Fitting a minibinder to serine O-acetyltransferase

The surface our binder covers is a largely helical, hydrophobic patch on serine O-acetyltransferase from Bradyrhizobium, rich in leucine and aromatic side chains, with a few charged residues among them. Nothing here is measured: every structure and every effect on binding is a computed prediction.

Target sequence: MFDNIRHDLQAYDHDWGAQGFWAMLVYRFGRWRYRVRPALLRKFFSALYKMCFKLIQIITGIELPCEAEIGRNFVIDHFGGIIVSGYTRIGDNCRIRNGVTIGLRRVEEKVAPVIGDNVDIGAGAKLLGPIRIGNNVVIGANAVVITDVPDDSIAVGVPAIIKPRRTQSTADD

Starting binder, 67 residues in three helices: SLFAFARAAFEPVLAKYSDDEKKELSKQFKELLKEDEGPPFEFIEALAGASGSEEEVKKFFEWLLSQ

Backbone model:
């Protein structure tokens, strides 16, 4: 668990002041506190986490609850307007930017996107509802993604249109 | 700063605990720091590096343990 903090710092090029790194630190602390065995101390750390989460949310505009499952080397570029649902699952080596929403399509439907590895999400993109984003995917800035995105694809536009990535060799390149 | 952020989070939470509970929290926290399953030293190292001042991190923990 806490080896992830050093990996997170490496992903941010050791920019210890980056607001995204601080949001991830609070997120990782939130995940760790469930392992604290003394009940009084765990209750205290849970209250502390809730306060830290609120403060980070207010200061940075990054809402990243510890209920979300996030893999290694997750990078948040910039800050502000970032909302990630606690129902979200994100793999390794993913990147998001300011203005990204990863959340529910409908409040009563408590299923958020499941996102694979090596996914690059452009500023302002919206990933909504019970969708699957594959591995090695690029989501264009301000794209609205409401359908599944296969591996090795690019999703762009409103609503998003899915295309193969150009870095993959195809006959029609 | 890191210390200012941490105190802003800690003080309202601590205010809800009695003096006896604070003493027990301090005891349990000291025991946790001695165990392999306590807060990782890597987390503390990251805090010190991010603050730019290992001294500020020490002051925060000294303040916390004095509560």
């Amino acid at each position: 668990m806490f080896d992830n903090i050093r990996h997170d710092l490496q992903a941010y090029d050791h920019d210890w002041g980056a607001q995204g790194f601080w949001a991830m630190l609070v997120y990782r602390f939130g995940r760790w506190r469930y392992r604290v065995r003394p009940a009084l101390l765990r209750k205290f750390f849970s209250a502390l986490y809730k306060m830290c989460f609120k403060l980070i949310q207010i200061i940075t505009g990054i809402e990243l609850p510890c209920e979300a499952e996030i893999g290694r080397n997750f990078v948040i570029d910039h800050f502000g307007g970032i909302i990630v649902s606690g129902y979200t699952r994100i793999g390794d080596n993913c990147r998001i930017r300011n203005g990204v929403t990863i959340g529910l399509r409908r409040v009563e439907e408590k299923v958020a996107p499941v996102i694979g590895d090596n996914v690059d999400i452009g500023a302002g993109a919206k990933l909504l509802g019970p969708i699957r984003i594959g591995n090695n995917v690029v989501i264009g800035a301000n794209a609205v993604v409401i359908t599944d995105v296969p591996d090795d694809s690019i999703a762009v536009g409103v609503p998003a249109i899915i295309k193969p990535r150009r870095t993959q060799s195809t006959a029609d390149d | 700063s890191l210390f200012a952020f941490a105190r802003a989070a800690f003080e309202p939470v601590l205010a809800k605990y009695s003096d006896d509970e604070k003493k027990e929290l301090s005891k349990q926290f000291k025991e946790l720091l001695k165990e392999d399953e306590g807060p990782p030293f890597e987390f503390i190292e990251a805090l010190a590096g991010a603050s730019g001042s290992e001294e500020e991190v020490k002051k925060f923990f000294e303040w916390l343990l004095s509560q």

All mutations are in the binder. Each mutant is compared with its parent, the best design so far, and replaces it only by improving on it.

1. Q: Does V13→E/L32→F weaken or strengthen association with the target? A: It is predicted to weaken it. In the parent, V13 rests on target F44 and A47, and L32 on target W32, L41 and F45. The mutant cannot be placed reliably. A charge on a greasy surface or a crowded ring could be responsible.

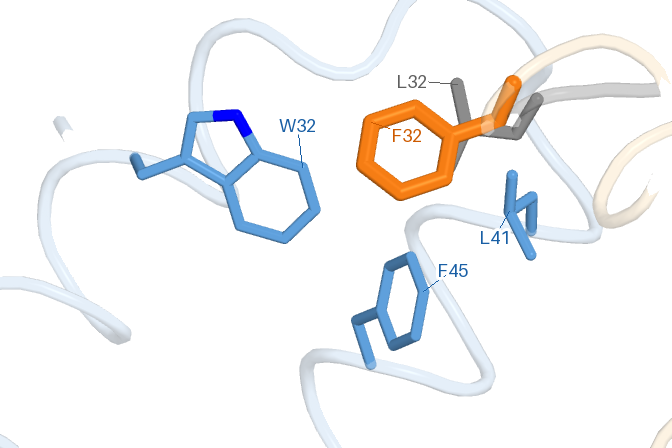
L32→F beside target W32, L41 and F45, with the old side chain gray, the new one orange and target residues blue. Only one of the repeated predictions is pictured each time, with dashes for its possible hydrogen bonds; a bond that most other predictions lack is treated as absent in the text.

2. Q: Is the interaction likely to be reinforced by A8→V/F10→N/E24→D/P39→I? A: No, it is predicted to be undermined. Binder A8 has no steady partner, but F10 meets target F44 and L48, E24 target L40, and P39 target W32. No dependable arrangement emerges afterwards. Trading a ring for a polar amide is one suspect.

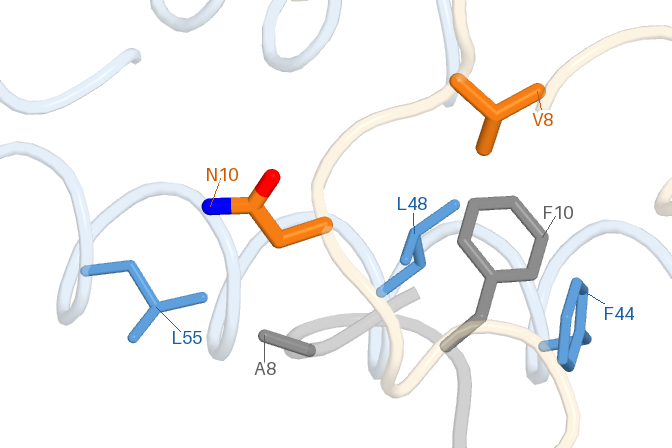
F10→N/A8→V, laid onto the parent's pose, with target F44, L48 and L55.

3. Q: In short, what should L25→I/P39→L do to binding? A: It is expected to enhance it, and both mutations carry forward. Binder I25 keeps target L40 and F44 but releases L41, while binder L39 takes over the contact with target W32. Binder E37 loses its salt bridge to target R37. These contacts do not explain the gain.

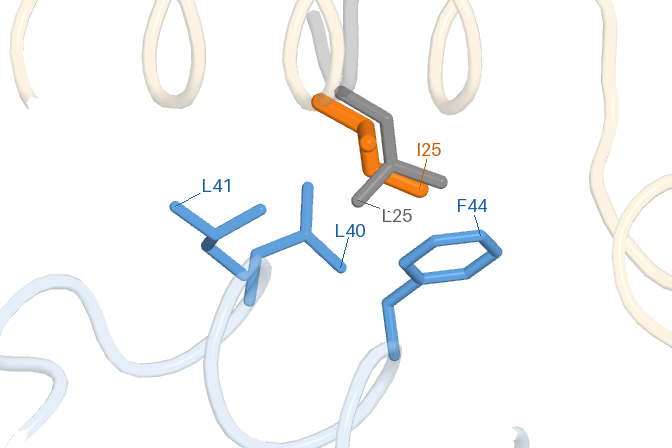
L25→I with target L40, L41 and F44.

4. Q: Would F5→M/V13→M/L14→M/A50→E help or hurt? A: Neither, by prediction. Binder M13 adds target L48 and M51, but binder M5 gives up the ring's hold on target C52, L55, I56 and I59. Binder M14 still meets target F44, and E50 only grazes target W16. Gains and losses may cancel.

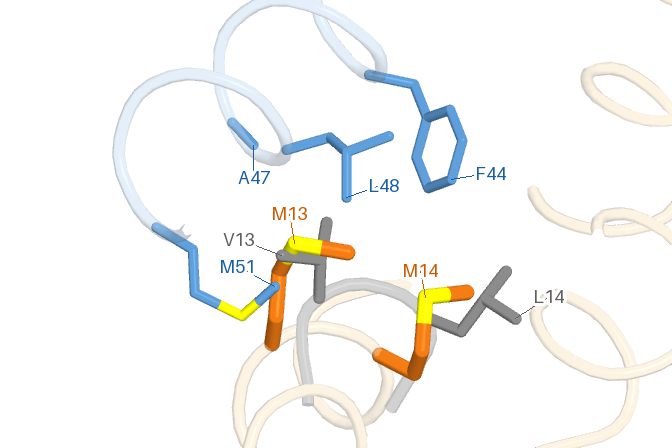
V13→M/L14→M with target F44, A47, L48 and M51.

5. Q: Could you say whether F10→Y/G49→I is favourable? A: It is computed to be neutral. Binder Y10 leaves target F44 and merely brushes L48, perhaps because its hydroxyl suits this oily spot poorly. Binder I49 settles against target W16, which may compensate.

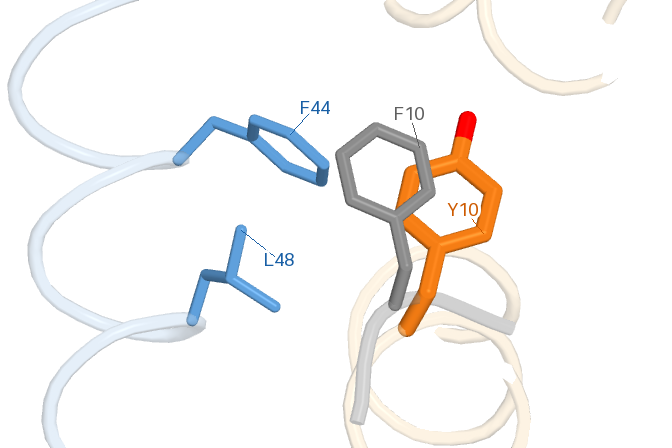
F10→Y with target F44 and L48.

6. Q: Does L2→A/F29→M/P40→T/E45→D weaken or strengthen association? A: It weakens the modelled association. Binder L2, F29 and P40 touch target W22, F45 and F2 respectively, while E45 has no regular partner. The mutant's placement is uncertain. Thinning several hydrophobic contacts at once may be too costly.

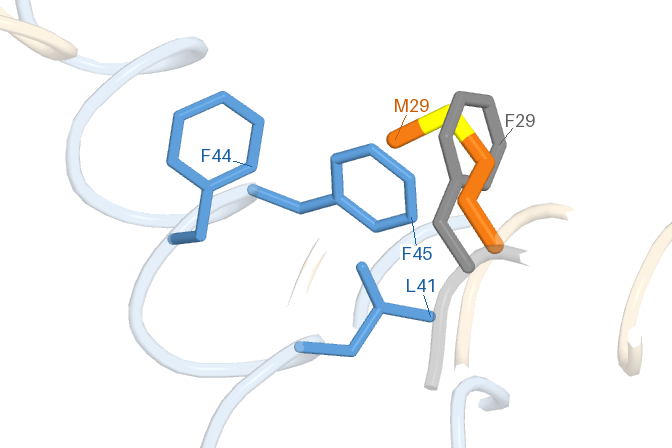
F29→M with target L41, F44 and F45.

7. Q: Is G49→A likely to reinforce the interaction? A: No, the prediction leaves it as is. The new methyl leans on target W16, which glycine scarcely reaches, but that seems too little to matter.

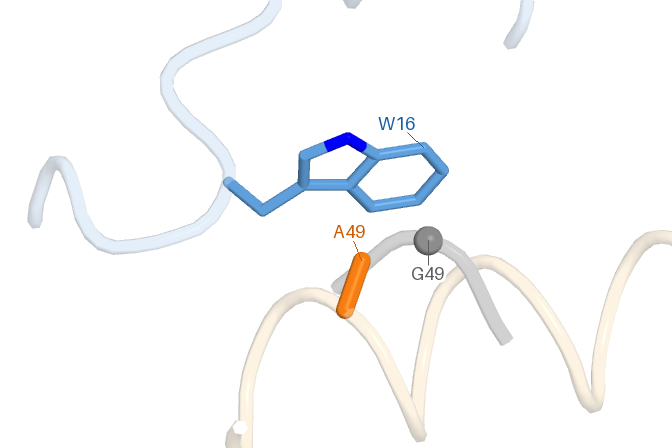
G49→A with target W16.

8. Q: What effect do you expect from D19→E/G49→A? A: Essentially none is expected. Binder A49 again meets target W16, while position 19 stays acidic and has no lasting target contact at either length.

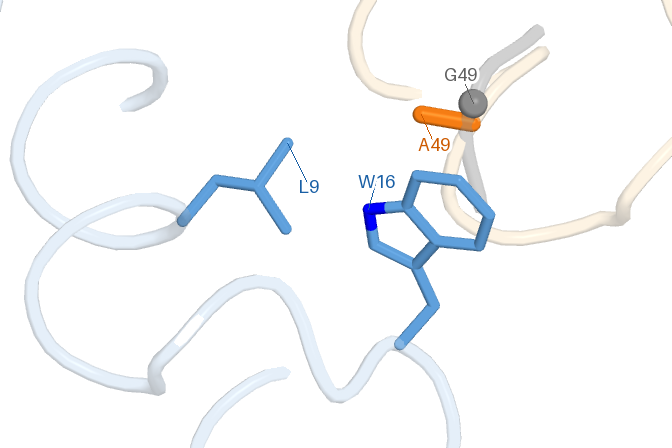
G49→A with target L9 and W16.

9. Q: Would F10→W help or hurt? A: It is predicted to help, and W10 joins the parent. Its partners remain target F44 and L48, so the broader ring presumably covers them more fully. Elsewhere, binder V13 gains target L48 and binder L47 gains target L25, though binder P40 leaves target F2.

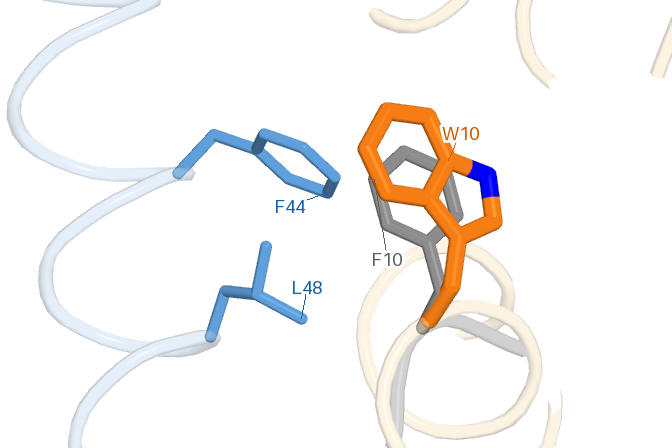
F10→W with target F44 and L48.

10. Q: Is Y17→F a favourable change? A: The prediction is neutral. Without its hydroxyl, this loop residue reaches target L40 and K43 as well as F44, while binder F5 loses target V26. More neighbours need not mean tighter predicted binding.

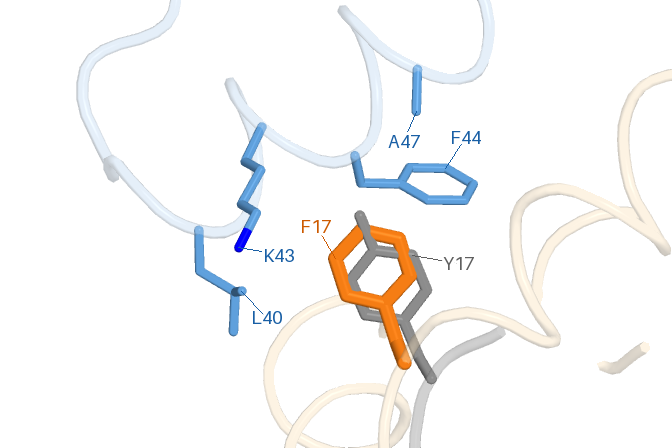
Y17→F with target L40, K43, F44 and A47.

11. Q: Does Q28→F weaken or strengthen association? A: It is predicted to weaken it greatly. Binder Q28, in the second helix, lies against target P38 and L41 and hydrogen-bonds to the L41 backbone. Phenylalanine is bulkier and cannot make that bond, which may be why the mutant finds no convincing position.

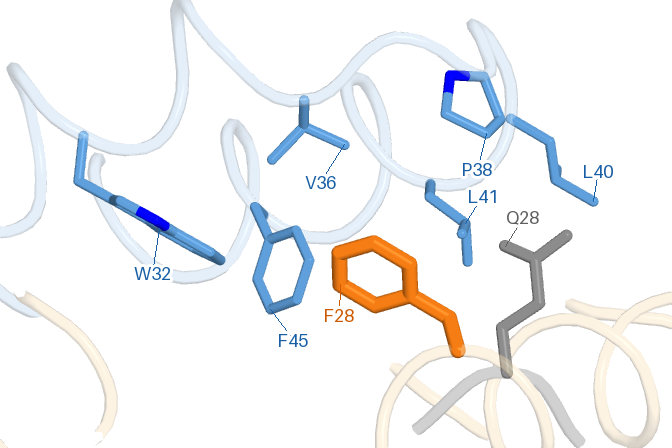
Q28→F with target W32, V36, P38, L40, L41 and F45.

12. Q: Is Q28→R/E45→F likely to reinforce the interaction? A: No, it is expected to undermine it. Binder R28 still touches target L41, but loses the hydrogen bond and target P38. The binder sits differently, its position 45 moving from the edge of target L9 onto target L48. Again the missing bond is a plausible cause, though not an isolated one.

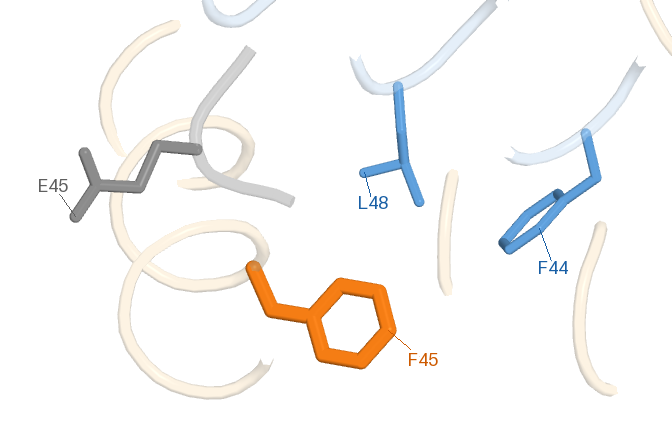
E45→F with target F44 and L48, the parent laid onto the new pose.

13. Q: Briefly, what should V13→A/Y17→F do? A: It is expected to enhance binding, and becomes the parent. Binder A13 keeps target F44, A47 and L48 but drops M51, binder F17 again adds target L40 and K43, and binder A9 reaches target C52. Since Y17→F alone is neutral, V13→A makes the difference, by itself or in partnership. The smaller side chain may let the first helix sit closer.

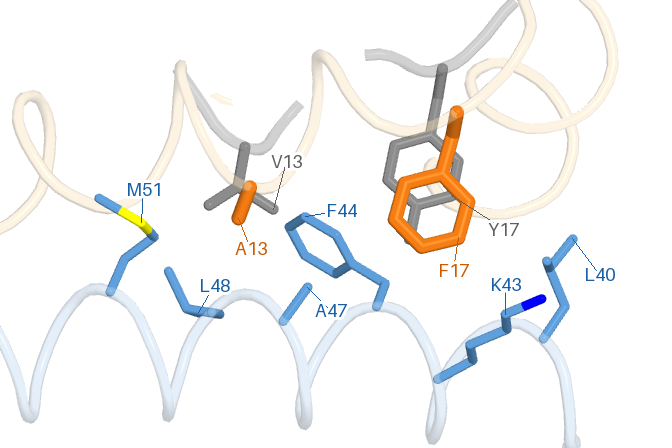
V13→A/Y17→F with target L40, K43, F44, A47, L48 and M51.

14. Q: Would F5→M/A13→P/E42→L/F43→Y help or hurt? A: It hurts predicted binding badly. In the parent, F5 covers the patch around target L55, A13 the one around target A47, and F43 target I5 and L25, while E42 forms a salt bridge with target R6. The mutant yields no trustworthy complex. Proline may distort the first helix, and leucine cannot pair with a charge, but we cannot divide the blame.

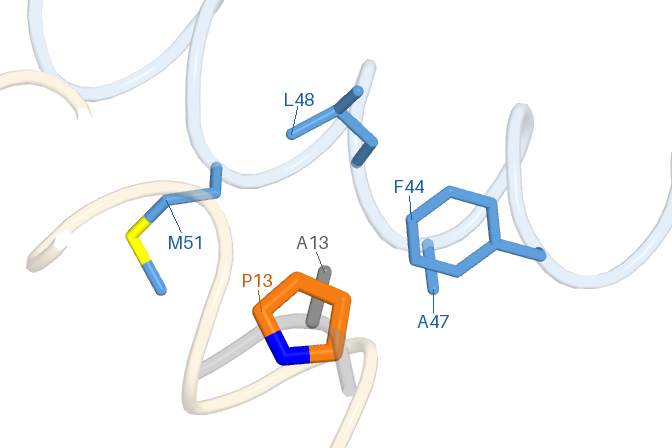
A13→P with target F44, A47, L48 and M51.

15. Q: Would you call L32→I/E42→R favourable? A: No, it is computed to be strongly unfavourable. Binder I32 keeps target L41 but loses F45, and binder R42 loses target I5 and the bridge to R6. The binder shifts, shedding other third-helix contacts. Repulsion between arginines and isoleucine's branching near the backbone could both contribute.

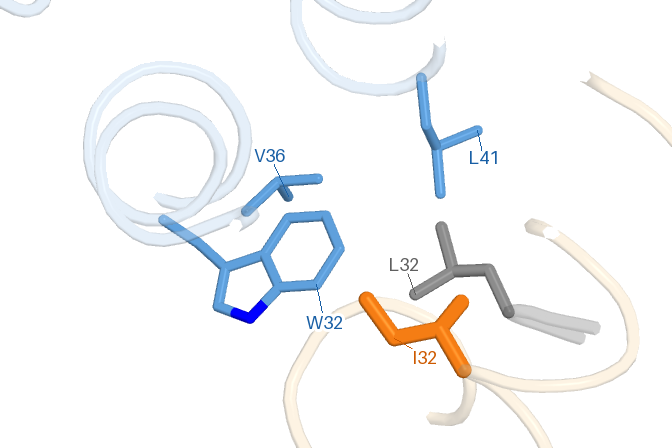
L32→I with target W32, V36 and L41, the parent laid onto the new pose.

16. Q: Does F17→W weaken or strengthen association? A: It sharply weakens the modelled association. Binder W17 retains target K43 and F44 but loses L40. Further off, binder F5 and A9 leave target C52, and A9 also leaves target M51, suggesting that the larger ring pries at the first helix.

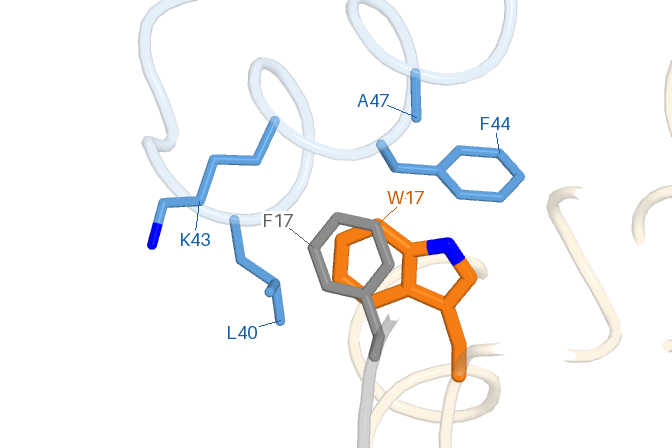
F17→W with target L40, K43, F44 and A47.

17. Q: Is E45→D likely to reinforce the interaction? A: No, it is predicted to stay much the same. Binder E45 only skims target W16, so the shorter acid probably has little to lose. Binder A46 also parts from target L25, at no evident cost.

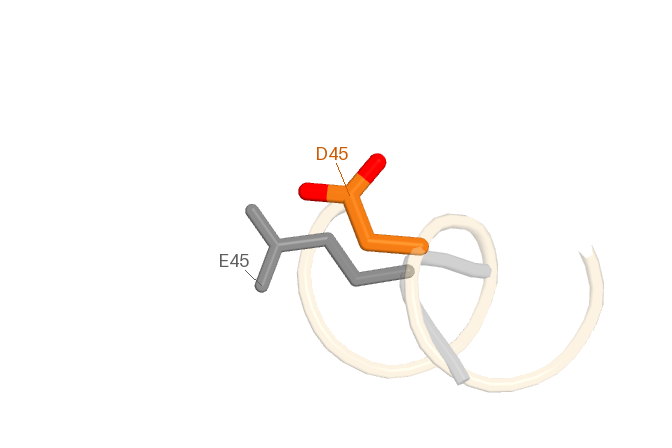
E45→D, with no target residue near enough to draw.

18. Q: What do you expect of K16→Q/E37→P/A46→M/G49→A? A: It is expected to enhance binding, and all four carry forward. Where binder A46 meets target W16, F21 and L25, M46 stretches across target M1, I5, L25, F29 and W32. Binder A49 rests on target W16 and L25, while positions 16 and 37 still make little or no contact. The binder shifts: its L39 gains a backbone hydrogen bond to target W32, and its L32 and P40 lose contacts. Flexible methionine filling a hydrophobic hollow is an attractive explanation, but is not tested alone.

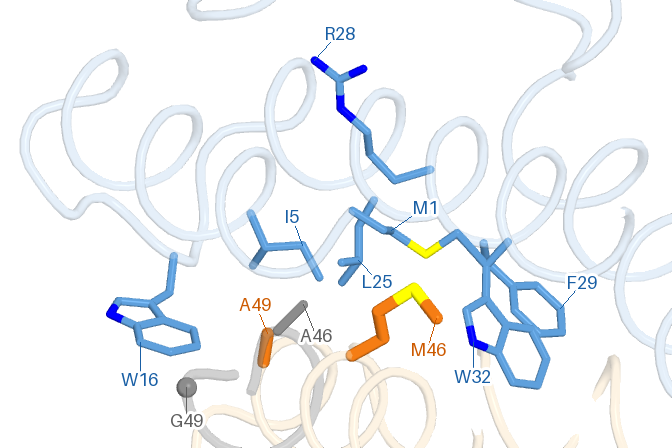
A46→M/G49→A with target M1, I5, W16, L25, R28, F29 and W32, the parent laid onto the new pose.

19. Q: Is W10→F/L39→K/F43→K/A49→R favourable? A: No, it is predicted to be strongly unfavourable. Binder F10 keeps target F44 and L48, but binder K39 and R49 have no stable partners, and binder K43 trades target F29, W32 and F45 for F2. The binder shifts, and its E42 loses a salt bridge to target R35. Positive charges probably suit this hydrophobic, arginine-edged surface poorly.

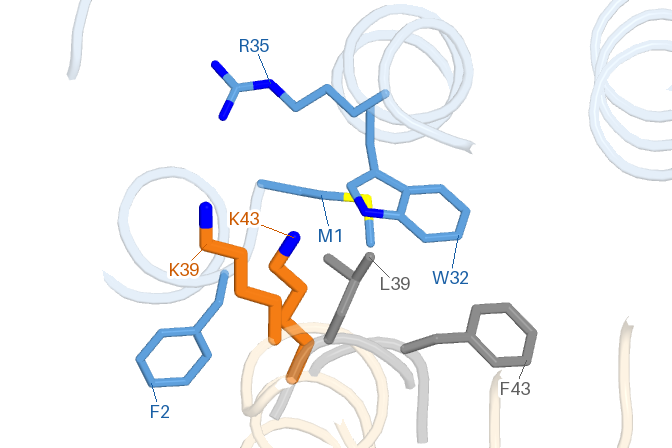
F43→K/L39→K with target M1, F2, W32 and R35, the parent laid onto the new pose.

The best design is mutant 18, predicted to bind far better than the start: SLFAFARAAWEPALAQFSDDEKKEISKQFKELLKEDPGLPFEFIEMLAAASGSEEEVKKFFEWLLSQ

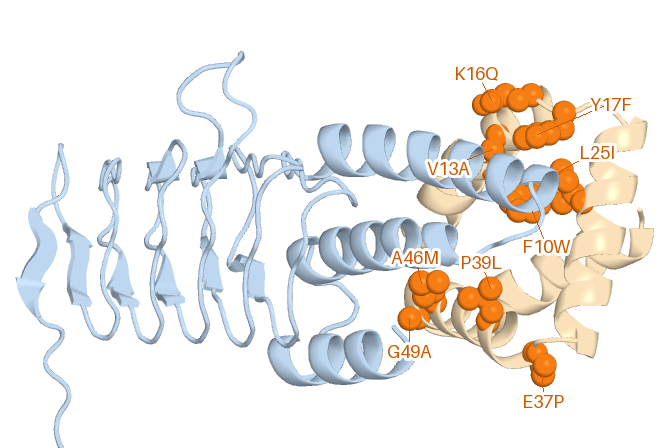
The final complex, with the target pale blue, the binder pale orange and side chains that differ from the start as orange spheres.

So what does this target want? Along target residues 40 to 59, the predictions favour hydrophobic side chains of well-matched size: binder F5 by target L55 and I56, a broad W10 on target F44 and L48, a small A13 together with F17, and I25 and F29 from the second helix. They also favour binder Q28, whose amide bonds to the backbone of target L41. Around target W32, they favour nonpolar L39, F43 and M46 on the binder, with an acidic E42 near a target arginine, although this evidence comes from combined mutations.

The predictions argue most directly against tryptophan at binder position 17 and phenylalanine at 28. Less directly, they discourage proline or charge at 13, a small polar residue at 10, and positive charges at 28, 39, 42 and 43.